The target is an NTF2 fold immunity protein domain-containing protein from Pseudomonas. The site addressed here runs along an exposed helical face, where leucines sit among charged side chains, and extends to a nearby loop.

Target sequence: MTDKEVSLRALKNVNEFMAEMNSWEAEFFKVRKESLAGGGDDPAIKASFGGRLEKILNKFALKDKSNFGRLIDLGCVNPPTYDPQSDVIEVISVSGDEVVFQIQQTVGVEVTSRIVMVCKAGEWKIKKKESLGYDDKWKRSPL

The binder was an antibody Fv, starting from these heavy and light variable domains: VH: QITLKESGPTLVKPTQTLTLTCTFSGFSLATDDVDVSWIRQPPGKALEWLALIWSSDATTNNPSLKSRLTVTKDTSKNQVVLTMTNMDPVDTATYYCARVDWVRGLDYWGQGTLVTVSS VL: DIQMTQSPSSLSTSVGDRVTITCRASQGIAFALAWYQQKPGKAPKLLIYEADSLESGVASRFSGSGSGTDFTFTISSLQPEDVATYFCQQRLSTPWTFGQGTKLEIK

Predicted structure:
Amino acid sequence: MTDKEVSLRALKNVNEFMAEMNSWEAEFFKVRKESLAGGGDDPAIKASFGGRLEKILNKFALKDKSNFGRLIDLGCVNPPTYDPQSDVIEVISVSGDEVVFQIQQTVGVEVTSRIVMVCKAGEWKIKKKESLGYDDKWKRSPL
Amino acid sequence: QITLKESGPTLVKPTQTLTLTCTFSGFSLATDDVDVSWIRQPPGKALEWLALIWSSDATTNNPSLKSRLTVTKDTSKNQVVLTMTNMDPVDTATYYCARVDWVRGLDYWGQGTLVTVSS
Amino acid sequence: DIQMTQSPSSLSTSVGDRVTITCRASQGIAFALAWYQQKPGKAPKLLIYEADSLESGVASRFSGSGSGTDFTFTISSLQPEDVATYFCQQRLSTPWTFGQGTKLEIK
Repeated sequence: MTDKEVSLRALKNVNEFMAEMNSWEAEFFKVRKESLAGGGDDPAIKASFGGRLEKILNKFALKDKSNFGRLIDLGCVNPPTYDPQSDVIEVISVSGDEVVFQIQQTVGVEVTSRIVMVCKAGEWKIKKKESLGYDDKWKRSPL
Repeated sequence: QITLKESGPTLVKPTQTLTLTCTFSGFSLATDDVDVSWIRQPPGKALEWLALIWSSDATTNNPSLKSRLTVTKDTSKNQVVLTMTNMDPVDTATYYCARVDWVRGLDYWGQGTLVTVSS
Repeated sequence: DIQMTQSPSSLSTSVGDRVTITCRASQGIAFALAWYQQKPGKAPKLLIYEADSLESGVASRFSGSGSGTDFTFTISSLQPEDVATYFCQQRLSTPWTFGQGTKLEIK
């Protein structure tokens, strides 16, 4: 594969990941907010959304304690962690089997992150995510 | 043979909601891994990308239109539906749906439908 | 948003002439650029993808080049059926954005 085809295939997968995570998190936030207004945090809701998150992570990411870390303390935020409508994506590097994207949030906390994509068995998957810390150092982050 | 066709009203009054339907033939929204985009073109002006609906039903909308856009899918009718609220005369345009190929781009377009917004 | 600046806005030239249209991105988009042809009253048609790859069934007189921020679309020998508006599109980052278009006419 050429570097052009490699970067576009990886770009598809990172964009789809961000869109699915956005949809999942926005819906989870809405449902959880409504449940809390009704007098409690429903364990069936957390189980359902945890299962959906696990399916997204299995689809797009290599299995890794950090990549799957959000399953341990299942939470949601508003605005969502990923926002395909307002986040800015840059290609930092491209090779035959690795692409690095930088993602700049423009709404909310405005975190800068990098997602490393690798090709395994013809499929582009997320190897790791790092976020730029307050000390200007990159730190491993859950997805 | 892959074809896409837009349908819906050609005249809408200001403040009304526009609903447009894109109907597909030559592939199946139910079984094929297909992403679809909406694009518009005001008369004599540049094309503007509106939205993308993924095969997973996730959506990505142009932020310049804020929350005015909703895109949904009806797989039983092989259709994608665009809903745009609070229409204004500046929204007068030809509206297109297109299939997304992530390497090639927008490879199949509908013929387009002109929507005029006026009192 | 990534702005796409296309030049010229219109061009009138003769059959057989070489046509060159440029497109500049406001930031680097690598090779994530496509070129489309739109004839009057019709939907756009994809001509060039990945900046320089010719779409299947498109005449070999059409070509593209460039990467990063500066891109060029060329018709090597203009034909009468090439009267159309041509525009570029970046696909690196949403919102996907288009150039303003170049209206091509034959004298």

Residues are numbered sequentially along each chain, and the binder's are labelled heavy or light. All structures and outcomes below were computed, and none was measured in an experiment.

At the start, the light chain met the target helix around K4, L8 and L11, while the heavy chain followed it from K12 to E20. Both chains also reached the target loop containing P84 and Q85. Each variant was made from, and compared with, the best design so far, called the working design.

## Light R91Y

Carrying light R91Y, the binder was predicted to bind better than the starting design. The CDR-L3 arginine had only grazed target L11, whereas tyrosine rested against target L8. An aromatic ring plausibly suited these leucines better than a positive charge. Although heavy N61 lost its backbone hydrogen bond to target Q85, the mutation was kept.

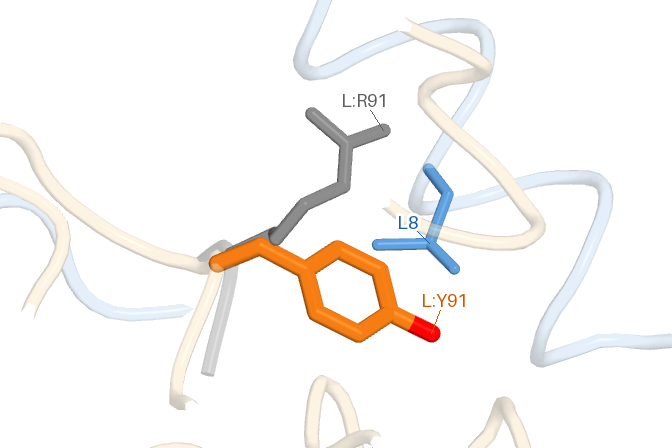
Light R91Y beside target L8, with the old side chain in gray, the new one in orange and the target in blue. In every panel, a dashed line is a polar contact in that particular model; the discussion ignores those that don't recur across predictions.

## Heavy D35W

Variant heavy D35W had lower predicted affinity than the working design. In CDR-H1, a salt bridge to target K12 gave way to simple packing. Heavy D33 picked up a bridge to that lysine, but heavy S56 lost its hydrogen bond to target E16, suggesting that the bulky ring disturbed its surroundings. Aspartate stayed.

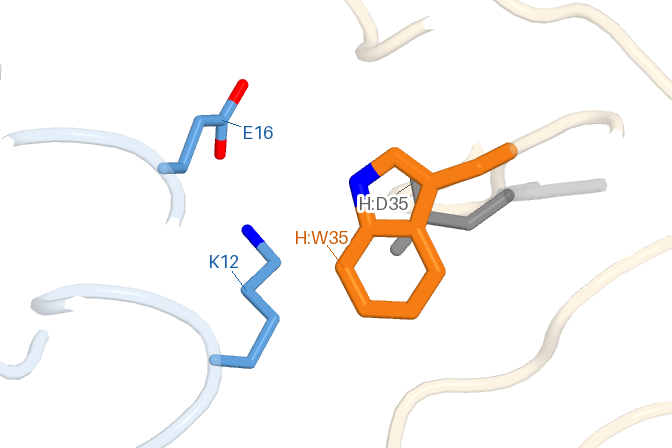
Heavy D35W with target K12 and E16.

## Heavy W54F

Heavy W54F amounted to a large predicted improvement. In the working design, this CDR-H2 tryptophan lay against target K12, N15 and E16. Phenylalanine covered target N15, E16 and A19 instead, and heavy D33 gained a salt bridge to target K12. The smaller ring may have fitted the helix better while freeing the lysine to pair with the aspartate. The mutation was carried forward.

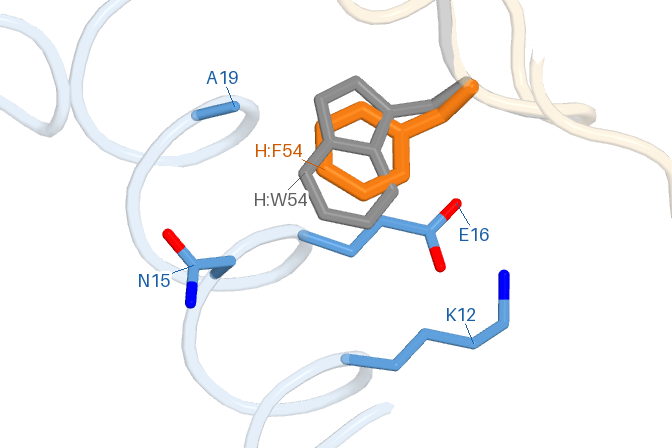
Heavy W54F with target K12, N15, E16 and A19.

## Heavy N61Y

When it came to heavy N61Y, predicted binding stayed about where it was. Asparagine and tyrosine alike only brushed target Q85 from CDR-H2, so the larger side chain apparently found nothing more to engage. The working design kept asparagine.

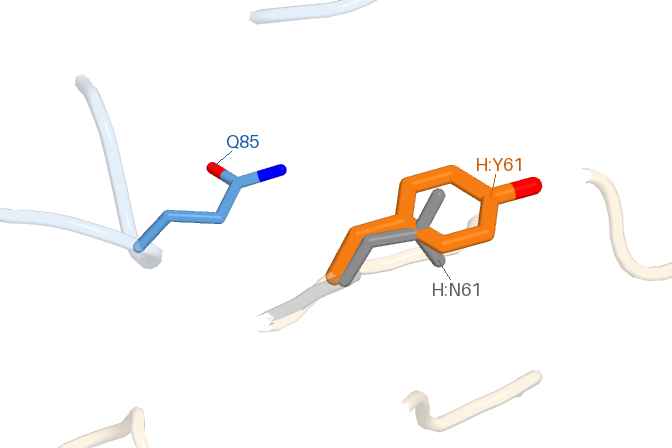
Heavy N61Y near target Q85.

## Heavy S56D

With heavy S56D, the binder was expected to bind worse than the working design. The CDR-H2 serine had hydrogen-bonded to target E16 and E20. Aspartate formed a salt bridge with target K59, but also pressed a negative charge against those glutamates. Repulsion and the loss of a hydrogen bond donor probably outweighed the new pairing, and the mutation was dropped.

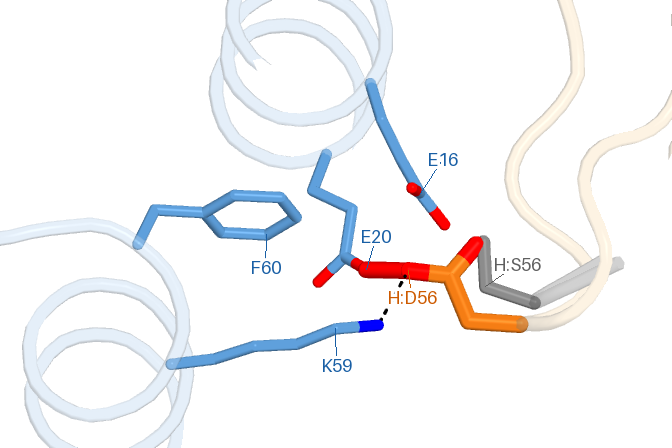
Heavy S56D among target E16, E20, K59 and F60.

## Heavy T60R

For variant heavy T60R, computed affinity was far lower. Threonine in CDR-H2 had nestled against target P84 and Q85. Arginine touched target P84 and A19 but left Q85, and light F31 lost contact with target S7. A long, charged side chain may have fitted poorly between loop and helix. Threonine was retained.

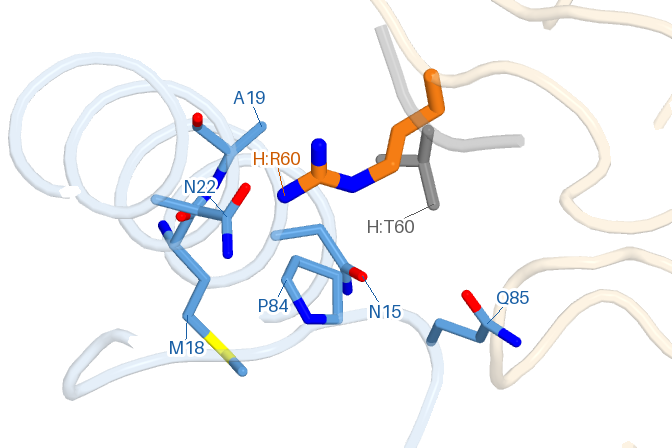
Heavy T60R with nearby target residues, including A19, P84 and Q85.

## Heavy D35T

Heavy D35T was, in sum, a neutral change in predicted binding. Threonine gave up the salt bridge and made only glancing contact with target K12, while light L92 gained contact with target I89. This bridge therefore seemed dispensable, perhaps because heavy D33 now paired with the same lysine. The mutation was not adopted.

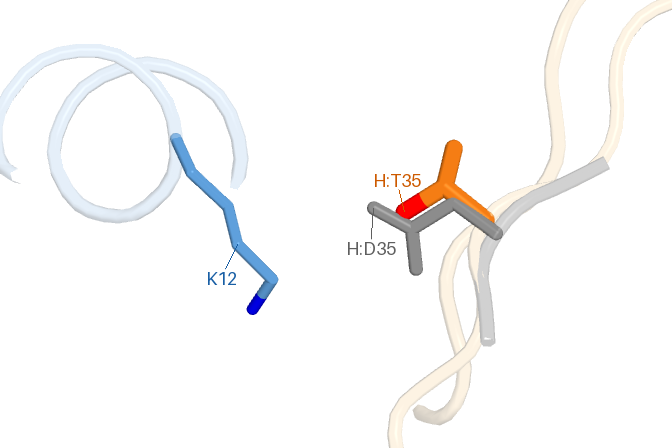
Heavy D35T beside target K12.

## Light A30L

As for light A30L, modelled binding got worse. The CDR-L1 alanine had made no consistent contact with the target. Leucine reached target V91, but light L92 lost its hold on target L11. New hydrophobic contact at the edge seems to have cost a more useful one on the helix, and alanine stayed.

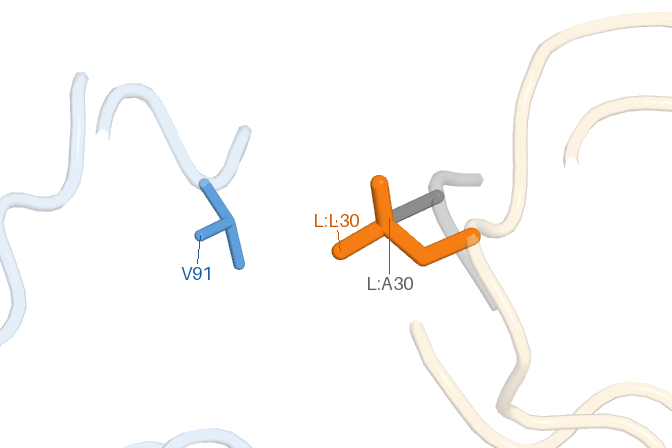
Light A30L near target V91.

## Heavy W102E

Carrying heavy W102E, the binder was predicted to bind far worse. The CDR-H3 tryptophan had spread across target L11, K12 and N15. Glutamate still touched target K12 and formed a salt bridge with target R9, but abandoned the rest of that surface. An ion pair, even with added contacts from heavy S56 and V103, apparently could not replace the broad ring. The variant was discarded.

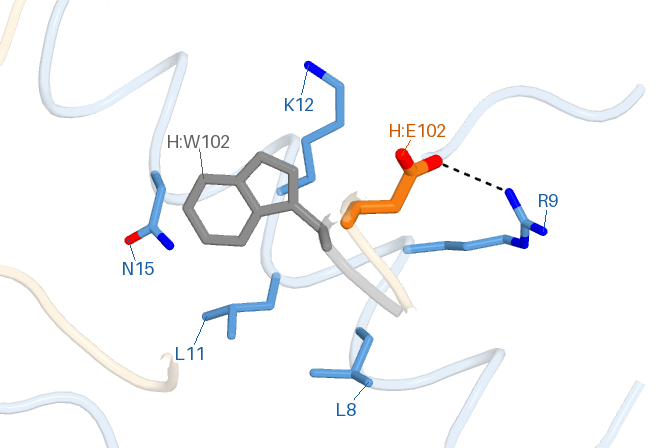
Heavy W102E with target L8, R9, L11, K12 and N15.

## Heavy D35G

Variant heavy D35G showed far lower computed affinity and was set aside. Its salt bridge to target K12 disappeared, heavy W102 lost contact with target L11 and N15, and heavy S56 lost its hydrogen bond to target E20. Since threonine had been tolerated without the bridge, charge alone was an unlikely explanation. More plausibly, a side chain here supported the neighbouring loops.

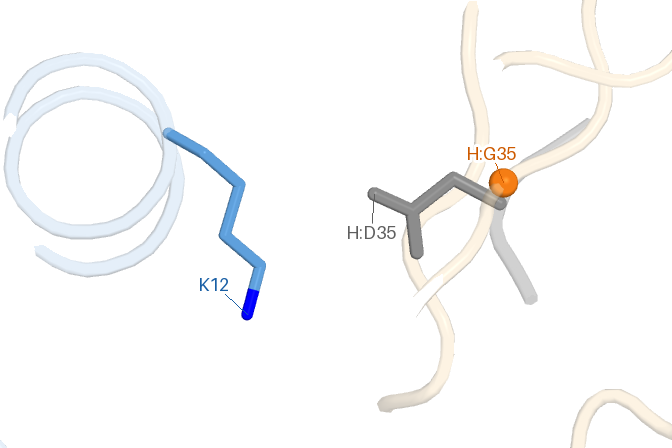
Heavy D35G beside target K12.

## Light D52L

The prediction for light D52L was a large setback. Leucine in CDR-L2 still touched target K4 but could not reproduce the aspartate's salt bridge. Light E50 also lost its backbone hydrogen bond to that lysine, and light F31 came away from target S7 and L8. The charge pair may have anchored this whole end of the interface. Aspartate remained.

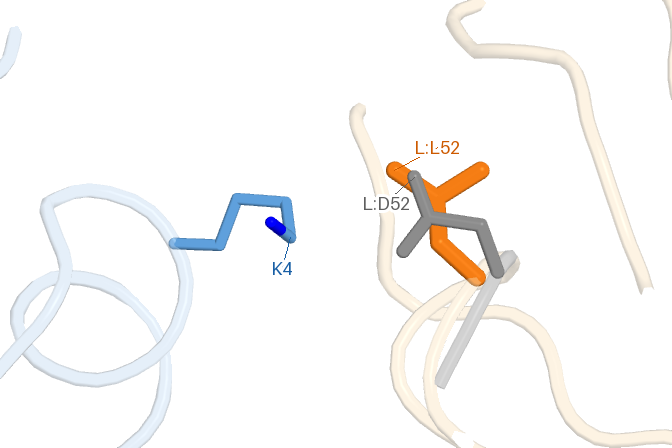
Light D52L beside target K4.

## Light A32M

In the case of light A32M, predicted binding was essentially unchanged. The CDR-L1 alanine had scarcely reached target L8, while methionine lay against target S7, L8, L11 and V91. However, heavy V103 shifted from target E5 and R9 to L8, and light E50 lost its hydrogen bond to the backbone of target E5. Gains and losses may have cancelled, and the mutation was not kept.

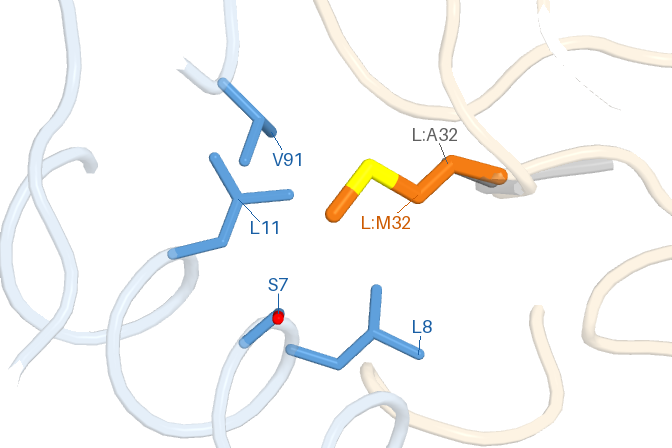
Light A32M among target S7, L8, L11 and V91.

## Light L92P

With light L92P, the binder was expected to bind far worse. Leucine in CDR-L3 had sat against target L11, whereas proline only skimmed target L11 and N15. Light F31 also lost contact with target S7. Besides weakening a hydrophobic contact, proline restricts the backbone and may have distorted the loop. Leucine was retained.

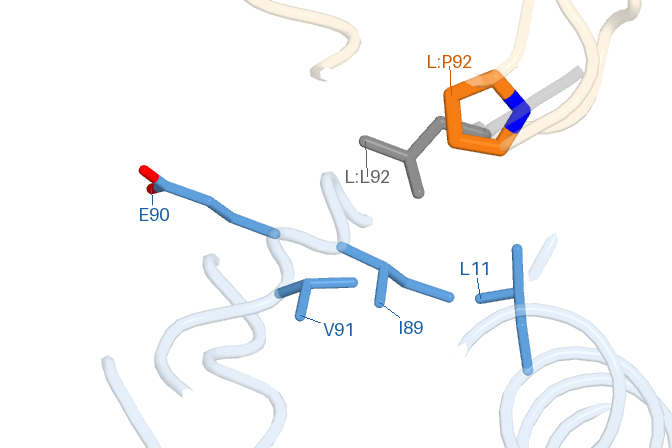
Light L92P with target L11, I89, E90 and V91.

## Heavy D35W alongside heavy F54

Variant heavy D35W, now made in a working design containing heavy F54, had far lower predicted affinity. Aspartate had formed a salt bridge with target K12, but the variant could not be placed reliably on the target, so no new contacts could explain the result. It was again rejected.

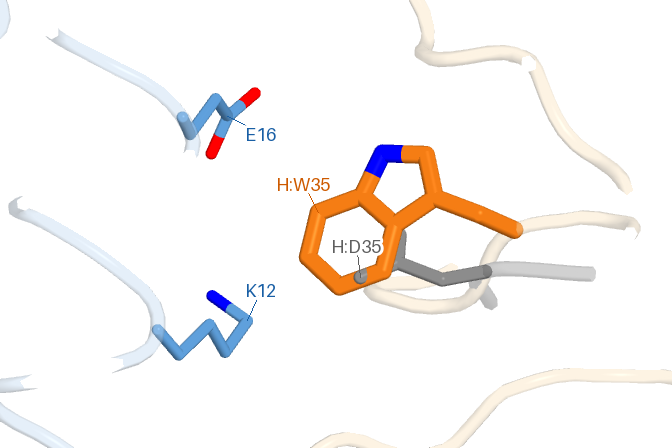
Heavy D35W with target K12 and E16.

## Light E50N

Light E50N came out as a predicted setback. The CDR-L2 glutamate had touched target K4 and L8, with backbone-mediated hydrogen bonds to target K4 and E5. Asparagine kept only the packing against the lysine, and light F31 lost target S7 and L8. The shorter, neutral side chain seemingly could not sustain this network, and it was not adopted.

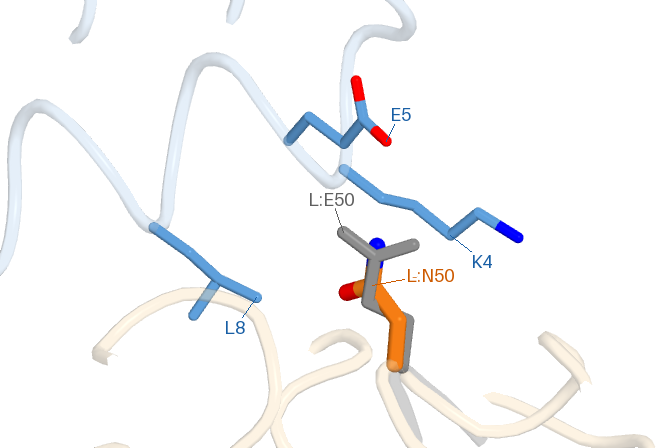
Light E50N with target K4, E5 and L8.

## Light E50Y

When it came to light E50Y, modelled binding got far worse. Tyrosine preserved contact with target K4 and L8 and hydrogen-bonded to target S7, but the bonds to target K4 and E5 vanished. Light F31 again lost target S7 and L8. Together, the replacements suggested that glutamate mattered for its hydrogen bonding and its fit beside light F31. It stayed in place.

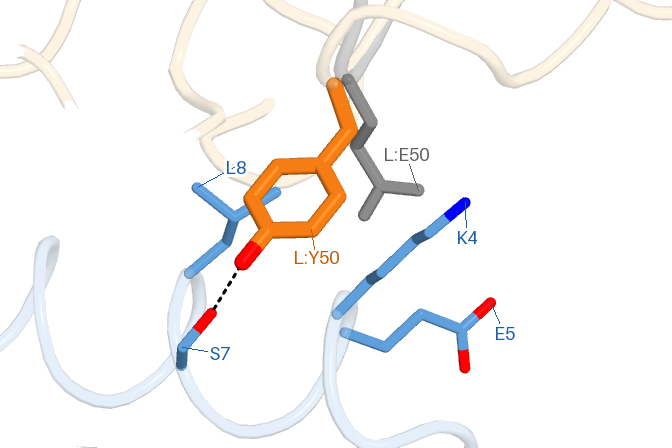
Light E50Y with target K4, E5, S7 and L8.

## Light S93N

Carrying light S93N, the binder was predicted to bind better than the working design. The CDR-L3 serine had hydrogen-bonded to the backbone of target I89. Asparagine preserved that bond and also settled against target V88 and I89. Its slightly larger polar side chain probably filled space along the strand without disturbing anything nearby. The mutation was kept.

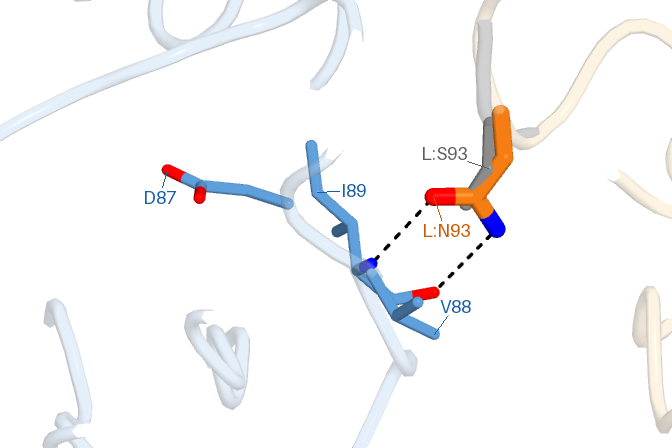
Light S93N with target D87, V88 and I89.

## What the predictions favored

The best design combined light R91Y, heavy W54F and light S93N. It was predicted to bind far better than the start, with a confidently modelled interface.

Final sequences: VH: QITLKESGPTLVKPTQTLTLTCTFSGFSLATDDVDVSWIRQPPGKALEWLALIFSSDATTNNPSLKSRLTVTKDTSKNQVVLTMTNMDPVDTATYYCARVDWVRGLDYWGQGTLVTVSS VL: DIQMTQSPSSLSTSVGDRVTITCRASQGIAFALAWYQQKPGKAPKLLIYEADSLESGVASRFSGSGSGTDFTFTISSLQPEDVATYFCQQYLNTPWTFGQGTKLEIK

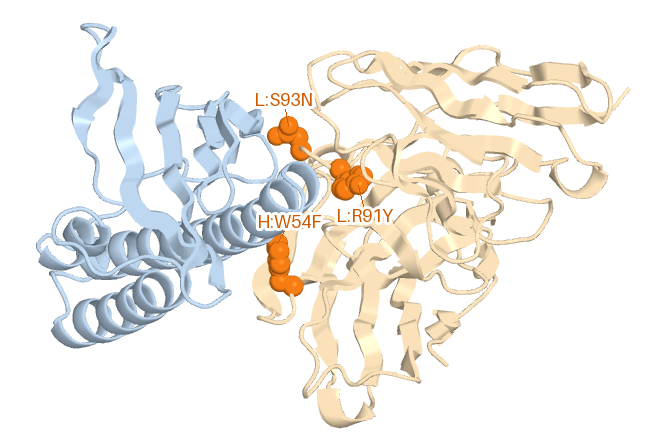
The final complex, with the target in pale blue, the binder in pale orange and the side chains that differ from the start as orange spheres.

The predictions favored well-fitted aromatic and hydrophobic side chains along the target helix: light Y91 and F31 at target L8, light L92 at target L11, heavy W102 across target L11, K12 and N15, and phenylalanine rather than tryptophan at heavy 54. Acidic partners suited the target's lysines, with light E50 and D52 around K4, and heavy D33 and D35 at K12, although heavy 35 also accepted threonine. Compact polar residues suited the remainder: heavy S56 at target E16 and E20, heavy T60 at the target loop, and light N93 along target V88 and I89.

They disfavored a negative charge at heavy 56 or 102, tryptophan or glycine at heavy 35, arginine at heavy 60, proline at light 92, and loss of the acidic side chains around target K4. Larger hydrophobic residues at light 30 and 32 added contacts without improving predicted binding, so a new contact is best judged together with what its neighbours give up.